Side-chain replacements in a minibinder against a Daphnia HAD-like protein

The target was haloacid dehalogenase-like hydrolase domain-containing protein 3 from Daphnia, possibly just one domain of it. Its site spanned helices, strands and loops, with many lysines among exposed hydrophobic side chains.

Target sequence: MGYKLITFDFTGTLMRFRKPPTVQYENIARLYGIEIKNKKVFHDNFKKAFKTVNEVHPNFGASTNLHWTEWWLNVVKHTFISAGIHDSPNLDATSWHLIKLYGTTAGWEVVPGVERVLQSLKQKDKKIGIISNMDPRLENILQEAGLRHYFEFVLPSYEVKCVKPQSDIFRLALERYSLLCKENTKPEECCHIGDSYNEDYLGAVQSGWNAILVNKFSNSLNSSNWCANFEEFHDRLLDSLINKK

Starting binder, 65 residues: MSMYVRYLLEEKGYTLKEALKKVAELLIEKGLVDKDDAEVMDMDDEDDLEYIINGNEDKADALLK

This is the structural model for those sequences.
């Protein structure tokens, strides 16, 4: 019989950045006449800006009434300003170009092996969804990548104002699935697949779901709940989602 | 997980951070990583080390042989 609902994380699971963010930041900034002198410092500036903005405005601003575009503008602009770049029309143009780029497949690529897994699940009529700590650009990225049609629903944390690993986001995902498919599905009939031990694996298990971690670093889990990549996932674990034994 | 990272963890007693750093450094040393990506990476940051290795897993595993 298998699981009634299977959900995937997005970032680092289904798709990943084509380049490190600050390499892309530099590339786009150069189009507008902005040069960065110290690449390592610039990379550190980005990490600090992201952490700081997220601490003040969690979940891309959803909980503090900040629009997610303003959230990202703060991250981008602070990264450049901390590197000595003046606030200017060229920095504004750079910032908006980057926000647009990361809403499309110009910024993202599909993780190897993922589409084969999605195809196999669809061929067996498995119901799948996405639960992601993400702003609203998620829908368009999936459409451009040709992946949207695999999923019954797509649940970005920004839209529901809660994040993994909070049980609320898993409960809301199950509620949305149950309404869409007119089923009374229980948490133990669900499986969540992601690359983060805390956000995905523990978040799902603590919500009463089943979970599979897909990343290269899970030495503490049984082989039935972990694998290194989606090629191995397809070869070794896919059948357990379809047939549940 | 890169087979090289797993080998270092399981057979050579490395911590996760040590294994990631070793494999990432070898990839960079052998010229198997995009130069622009390598230039910005913090070799003491696990997320950056993961980025380097995840983009080059086949190359990392080839180094193990």
């Amino acid at each position: 019989m298998g699981y009634k609902l299977i959900t995937f994380d997005f970032t680092g699971t289904l798709m990943r950045f084509r380049k490190p963010p600050t390499v892309q930041y530099e590339n786009i900034a150069r189009l507008y006449g902005i040069e960065i002198k110290n690449k390592k410092v610039f990379h550190d500036n980005f990490k600090k800006a992201f952490k700081t903005v997220n601490e003040v405005h969690p979940n891309f601003g959803a909980s503090t009434n900040l629009h997610w575009t303003e959230w990202w503008l703060n991250v981008v602009k602070h990264t450049f300003i901390s590197a000595g770049i003046h606030d200017s029309p060229n920095l504004d143009a750079t910032s908006w170009h980057l926000i647009k780029l990361y809403g499309t497949t110009a910024g993202w690529e599909v993780v190897p092996g993922v589409e084969r897994v999605l195809q196999s699940l669809k061929q067996k009529d498995k119901k799948i969804g996405i639960i992601s700590n993400m702003d609203p650009r998620l829908e368009n990225i999936l459409q451009e990548a040709g992946l949207r049609h695999y999923f019954e629903f797509v649940l970005p944390s920004y839209e529901v104002k809660c994040v993994k690993p909070q049980s609320d986001i898993f409960r809301l995902a199950l509620e949305r699935y149950s309404l869409l498919c007119k089923e009374n599905t229980k948490p133990e009939e669900c499986c969540h697949i992601g690359d983060s031990y805390n956000e995905d694996y523990l978040g799902a298990v603590q919500s009463g779901w089943n979970a599979i971690l897909v990343n290269k670093f899970s030495n503490s889990l049984n082989s039935s709940n972990w694998c290194a990549n989606f090629e191995e996932f397809h070869d070794r674990l896919l059948d357990s989602l379809i047939n549940k034994k | 997980m890169s087979m090289y990272v797993r080998y270092l963890l399981e057979e050579k007693g490395y911590t996760l951070k040590e294994a990631l750093k070793k494999v990432a450094e070898l990839l960079i040393e052998k010229g198997l990583v995009d130069k622009d990506d390598a230039e910005v990476m913090d070799m003491d940051d696990e997320d950056d080390l993961e980025y380097i290795i995840n983009g080059n897993e086949d190359k990392a595993d080839a180094l193990l042989k």

Nothing was measured in a lab: every structure and outcome here was computed. Each variant was compared with the baseline, meaning the best design up to that point.

1. The binder's helix 3 received aspartate 37 to glutamate and valine 40 to phenylalanine. Asp37 had rested on target Pro20, and Val40 on target Val23, Lys39 and His43. Predicted binding was weaker than the baseline's. The variant could not be placed reliably, and neither replacement could be blamed alone.

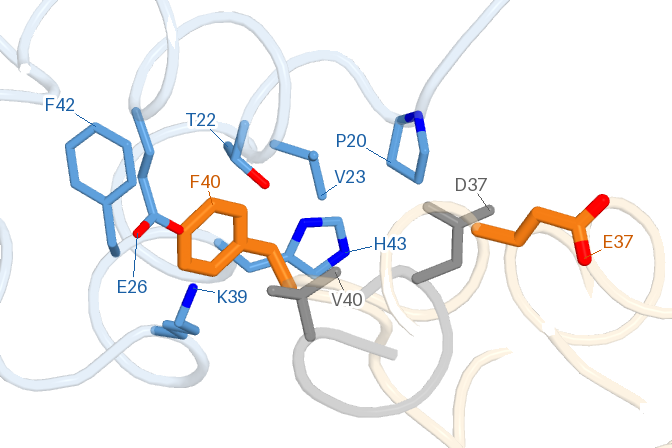
Valine 40 to phenylalanine and aspartate 37 to glutamate with target Pro20, Val23, Lys39 and His43, showing old side chains in gray, new ones in orange and target residues in blue. Dashes in these pictures mark polar contacts in a single prediction; the description keeps to bonds found in a majority of the models.

2. Aspartate 36 to methionine changed a helix 3 residue that had only grazed target Val23. Introduced into the binder, it compromised the predicted affinity. No dependable binding geometry emerged, perhaps because an acid was useful near this lysine-rich surface.

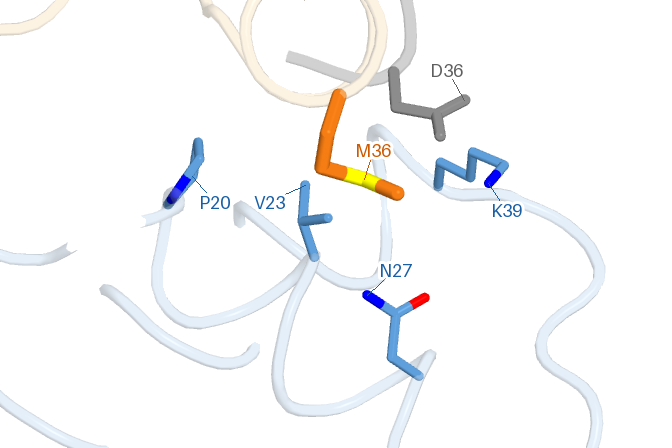
Aspartate 36 to methionine, with target Pro20, Val23, Asn27 and Lys39.

3. Valine 40 to methionine came with aspartate 42 to glutamate. Val40 had touched target Val23, Lys39 and His43, while loop residue Asp42 sat near the like-charged target Asp44. The pair reduced the computed affinity. The binder's placement became uncertain, leaving no contacts to explain why.

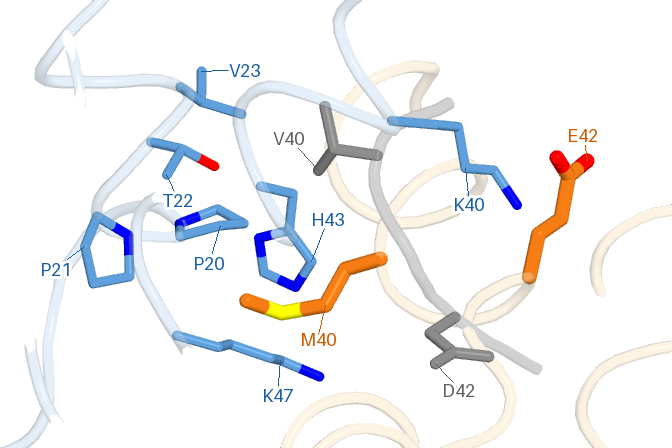
Valine 40 to methionine and aspartate 42 to glutamate, with target Val23, Lys40, His43 and Lys47.

4. Glutamate 50 to valine altered a helix 4 residue lying against target Lys216 and Phe217. It yielded what was predicted to be a looser binder, with no settled orientation. Valine's branched side chain is less suited to helices, which may have contributed.

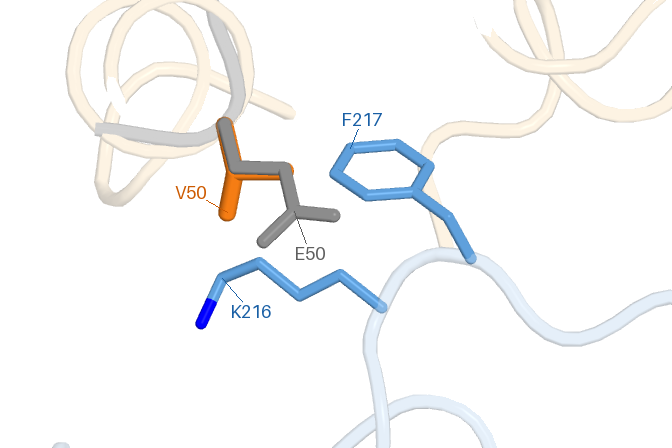
Glutamate 50 to valine, with target Lys216 and Phe217.

5. Asparagine 56 to tyrosine affected a helix 4 position with no consistent target contact. Modelled binding was weaker, so the starting design remained the baseline. The complex was too uncertain to show a cause.

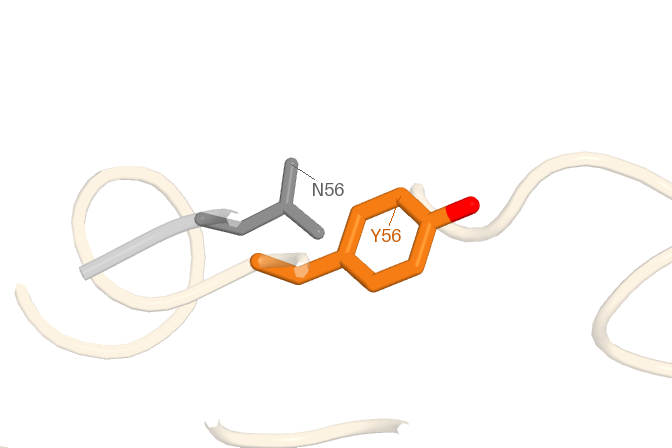
Asparagine 56 to tyrosine, with no target residue near enough to draw.

6. Leucine 9 to valine in helix 1 accompanied leucine 20 to tyrosine in helix 2. Leu9 had made no lasting contact, whereas Leu20 leaned on target Phe217. Together they improved the predicted affinity, and this became the baseline. Val9 stayed off the target, but Tyr20 reached both Lys216 and Phe217. The binder shifted, bringing its Leu16 onto target Asn219 and Trp226 while its Met1 left Lys216 and Phe217. The larger ring plausibly helped, though it was not tested alone.

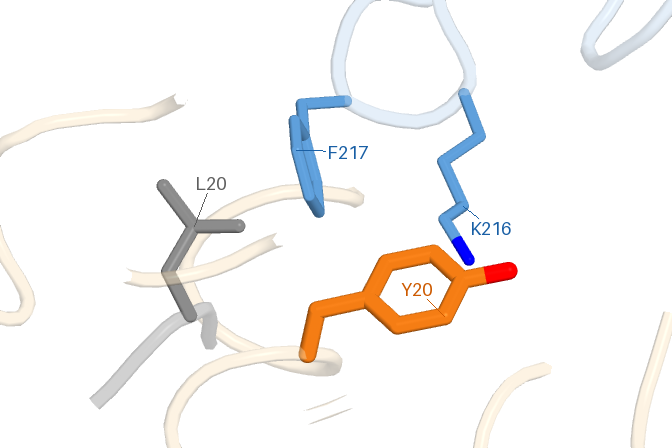
Leucine 20 to tyrosine, with target Lys216 and Phe217.

7. Helix 4 received leucine 49 to lysine and glutamate 57 to alanine. Leu49 had lain against target Phe217, and Glu57 had formed a salt bridge with target Lys216. The replacements sharply reduced the expected affinity, and no credible arrangement remained. Losing a hydrophobic contact and an acid while adding positive charge near a lysine was a likely cause.

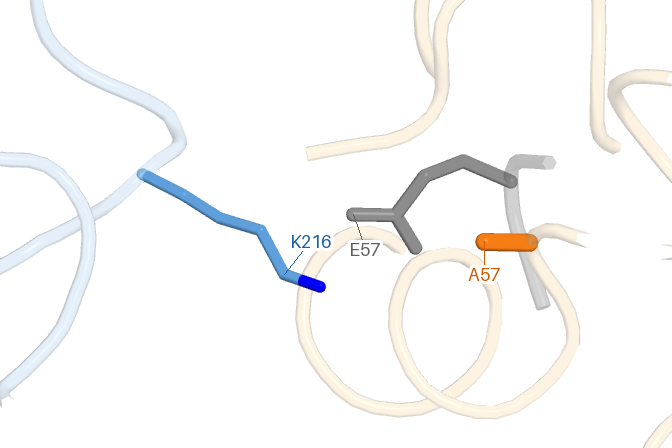
Glutamate 57 to alanine, with target Lys216.

8. This variant combined tyrosine 4 to leucine, valine 40 to proline and isoleucine 53 to valine. Tyr4 had no regular partner, Val40 touched target Lys39 and His43 with a backbone hydrogen bond to the latter, and Ile53 brushed target Lys216. The set yielded a binder predicted to match the baseline and was not kept. Pro40, which lacks a backbone NH, retained only Lys39. The binder shifted, and a new backbone hydrogen bond from its Met1 to target Ala228 may have helped offset the losses.

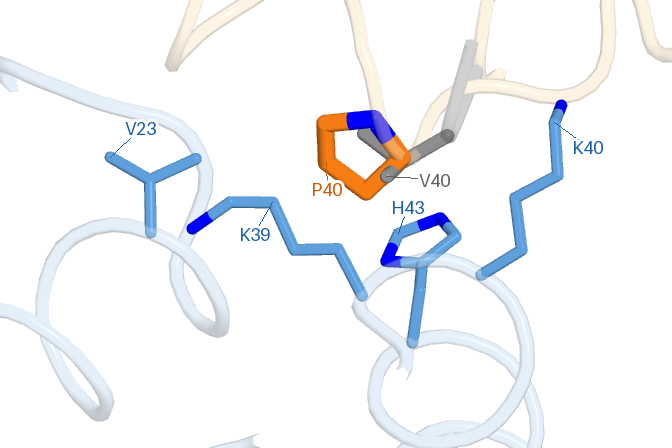
Valine 40 to proline, with target Val23, Lys39, Lys40 and His43.

9. Aspartate 36 to glutamate was paired with glutamate 50 to serine. Asp36 had no stable contact, while Glu50 formed a salt bridge with target Lys216 and touched Phe217. Predicted binding was stronger, and both replacements were carried forward. Glu36 reached target Lys39, Ser50 kept Phe217, and binder Asn54 gained contact with target Arg16 and a hydrogen bond to Lys216. The longer acid and the rearrangement around Lys216 may both have helped.

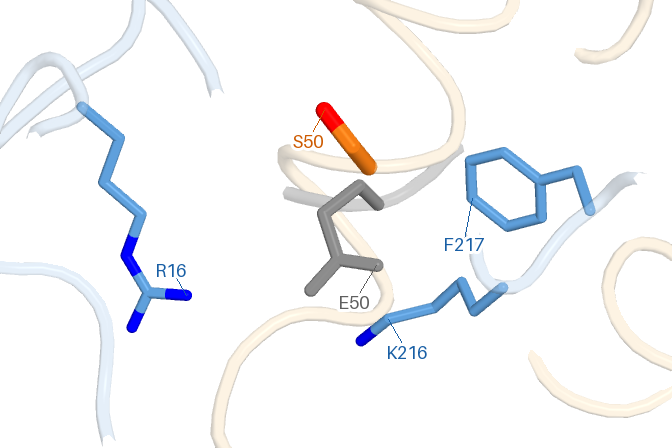
Glutamate 50 to serine, with target Arg16, Lys216 and Phe217.

10. Valine 40 to methionine came with aspartate 45 to tyrosine. Val40 had touched target Lys39, Lys40 and His43, and loop residue Asp45 had paired with target Lys47. Computed affinity was severely compromised, with no trustworthy placement. Tyrosine could not preserve that salt bridge, but methionine had also appeared in variant 3 and might have shared the blame.

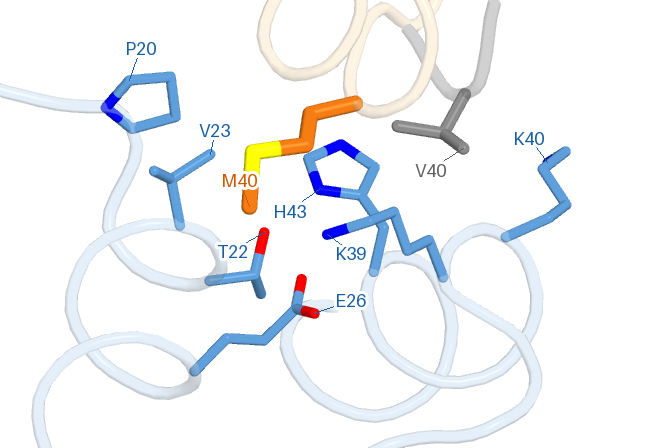
Valine 40 to methionine, with target Val23, Lys39, Lys40 and His43.

11. Aspartate 48 to tyrosine and asparagine 54 to glutamate both fell in helix 4. Asp48 had a hydrogen bond to target His43 and a salt bridge with Lys47, while Asn54 touched target Arg16 and hydrogen-bonded to Lys216. The pair greatly reduced the predicted affinity. The binder had no well-defined position, possibly because polar anchors on separate parts of the site were disturbed at once.

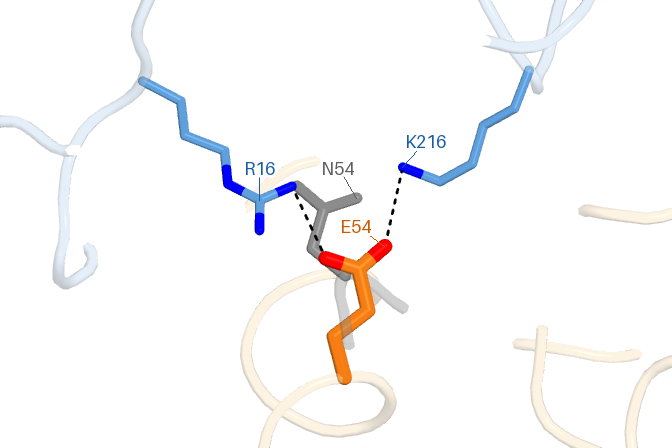
Asparagine 54 to glutamate, with target Arg16 and Lys216.

12. Valine 40 to tyrosine was made alone, at the position touching target Lys39, Lys40 and His43. It yielded a tighter binder in the prediction and became the baseline. Tyr40 kept the same partners, and binder Asp48 settled against target His43. The broader side chain probably covered this patch more fully.

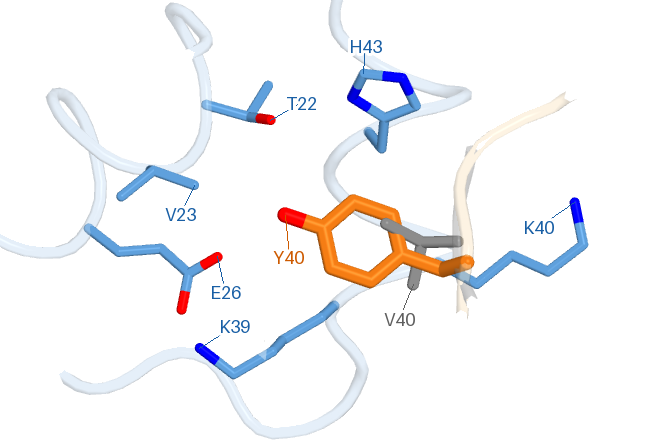
Valine 40 to tyrosine, with target Glu26, Lys39, Lys40 and His43.

13. Serine 50 to glutamate restored the starting residue where Ser50 had touched target Phe217. Modelled binding was weaker than the baseline's, so serine stayed. Glu50 kept Phe217 and regained its salt bridge with target Lys216, so the contacts did not explain the drop. An exposed ion pair does not always repay the cost of shedding water.

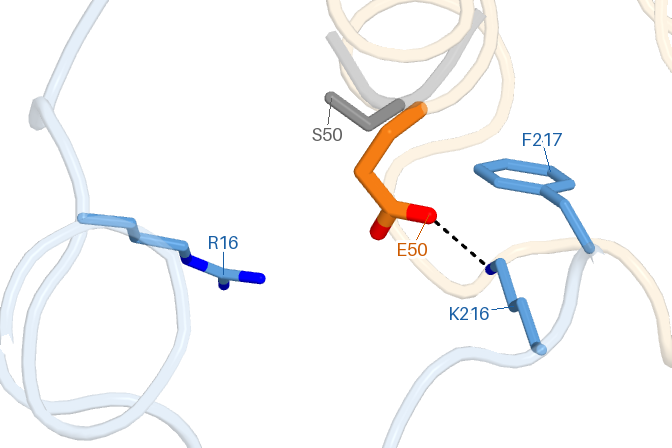
Serine 50 to glutamate, with target Arg16, Lys216 and Phe217.

14. Tyrosine 20 to leucine, serine 50 to glutamate and glycine 55 to lysine came together. Tyr20 had touched target Lys216 and Phe217, Ser50 had touched Phe217, and Gly55 in helix 4 had skimmed target Arg16. Predicted affinity improved greatly, making this the baseline. Lys55 lay along Arg16 despite their like charges, hydrogen-bonded to the backbone of target Arg18 and formed a salt bridge with target Glu109. The binder shifted, with Leu20 losing steady contact, Glu50 pairing with Lys216, and Met1 bonding to the backbone of target Ala228. Lys55 seemed the likeliest contributor, although no variant isolated it.

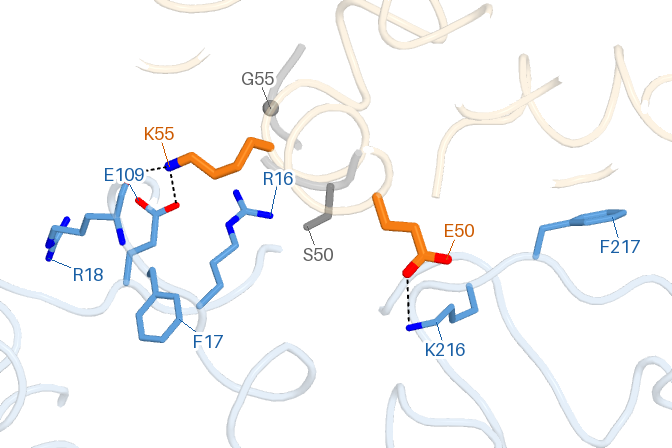
Glycine 55 to lysine and serine 50 to glutamate, with target Arg16, Arg18, Glu109 and Lys216.

15. Aspartate 37 to glutamate joined tyrosine 40 to valine and leucine 64 to phenylalanine. Asp37 had paired with target Lys19 and touched Pro20. Tyr40 now lay among target Thr22, Val23, Lys39 and Phe42 and hydrogen-bonded to Glu26, while Leu64 had no steady partner. The set was about neutral for predicted affinity and was not kept. Glu37 retained only Pro20, Val40 touched target Pro20, Val23, Lys39 and His43, and salt bridges elsewhere disappeared. The contacts did not explain why these losses cost so little.

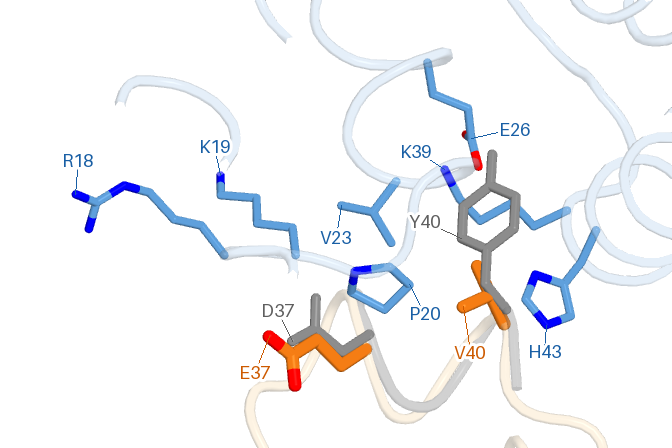
Tyrosine 40 to valine and aspartate 37 to glutamate, with target Lys19, Pro20, Val23 and Glu26.

16. Glutamate 36 to phenylalanine accompanied tyrosine 40 to glutamate. Glu36 had paired with target Lys19 and touched Val23, and Tyr40 had occupied the patch around target Glu26. The combination yielded a far looser predicted binder that could not be positioned with confidence. Removing a salt bridge and placing an acid near Glu26 were both plausible causes.

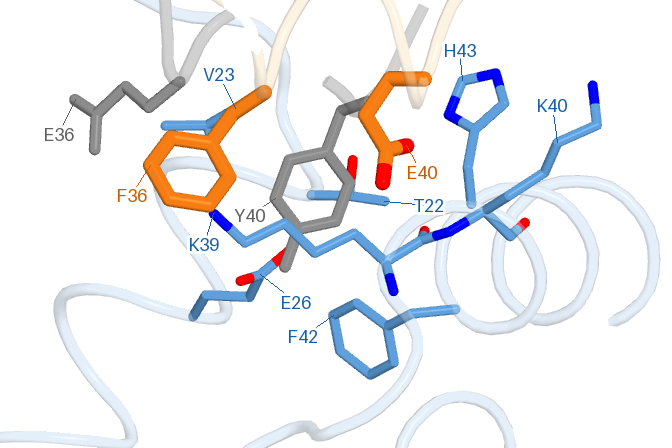
Tyrosine 40 to glutamate and glutamate 36 to phenylalanine, with target Val23, Glu26, Lys39 and Phe42.

Variant 14 was the best overall, with a confidently modelled interface and far stronger predicted binding than the start. Its net replacements were leucine 9 to valine, aspartate 36 to glutamate, valine 40 to tyrosine and glycine 55 to lysine.

Final binder: MSMYVRYLVEEKGYTLKEALKKVAELLIEKGLVDKEDAEYMDMDDEDDLEYIINKNEDKADALLK

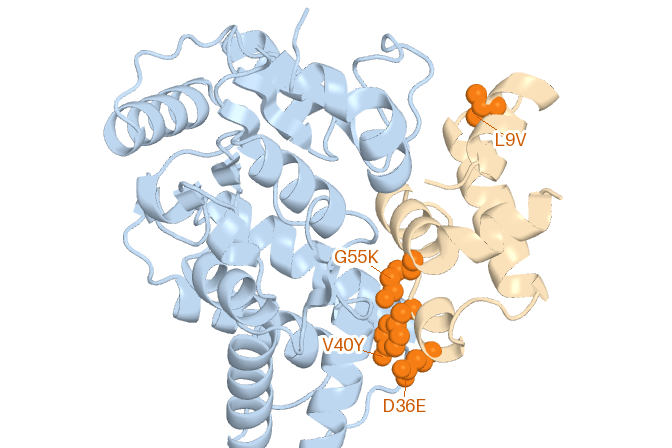
The whole final complex, with the target pale blue, the binder pale orange and side chains that differ from the start as orange spheres.

The predictions favored binder acids facing the target's lysines: Asp34, Glu36 and Asp37 at Lys19, Glu39 at Lys39, and Asp42 and Asp45 at Lys47. In helix 4 they favored polar side chains, with Asp48 at target His43, Tyr51 along the target backbone from Phe17 to Lys19, Asn54 near target Arg16 and Asn215, and Lys55 reaching target Glu109. Hydrophobic binder residues Met1, Val9 and Leu16 helped cover target Phe217.

Preferences at binder positions 40 and 50 depended on context. Tyrosine beat valine at 40 as a single replacement, although valine was tolerated in a later combination. Serine beat glutamate at 50 in a direct comparison, yet the best design carried glutamate. The predictions disfavored methionine at 36, valine at 50 and tyrosine at 56, and every one of the largest losses involved trading a salt-bridging acid for an uncharged residue alongside another replacement.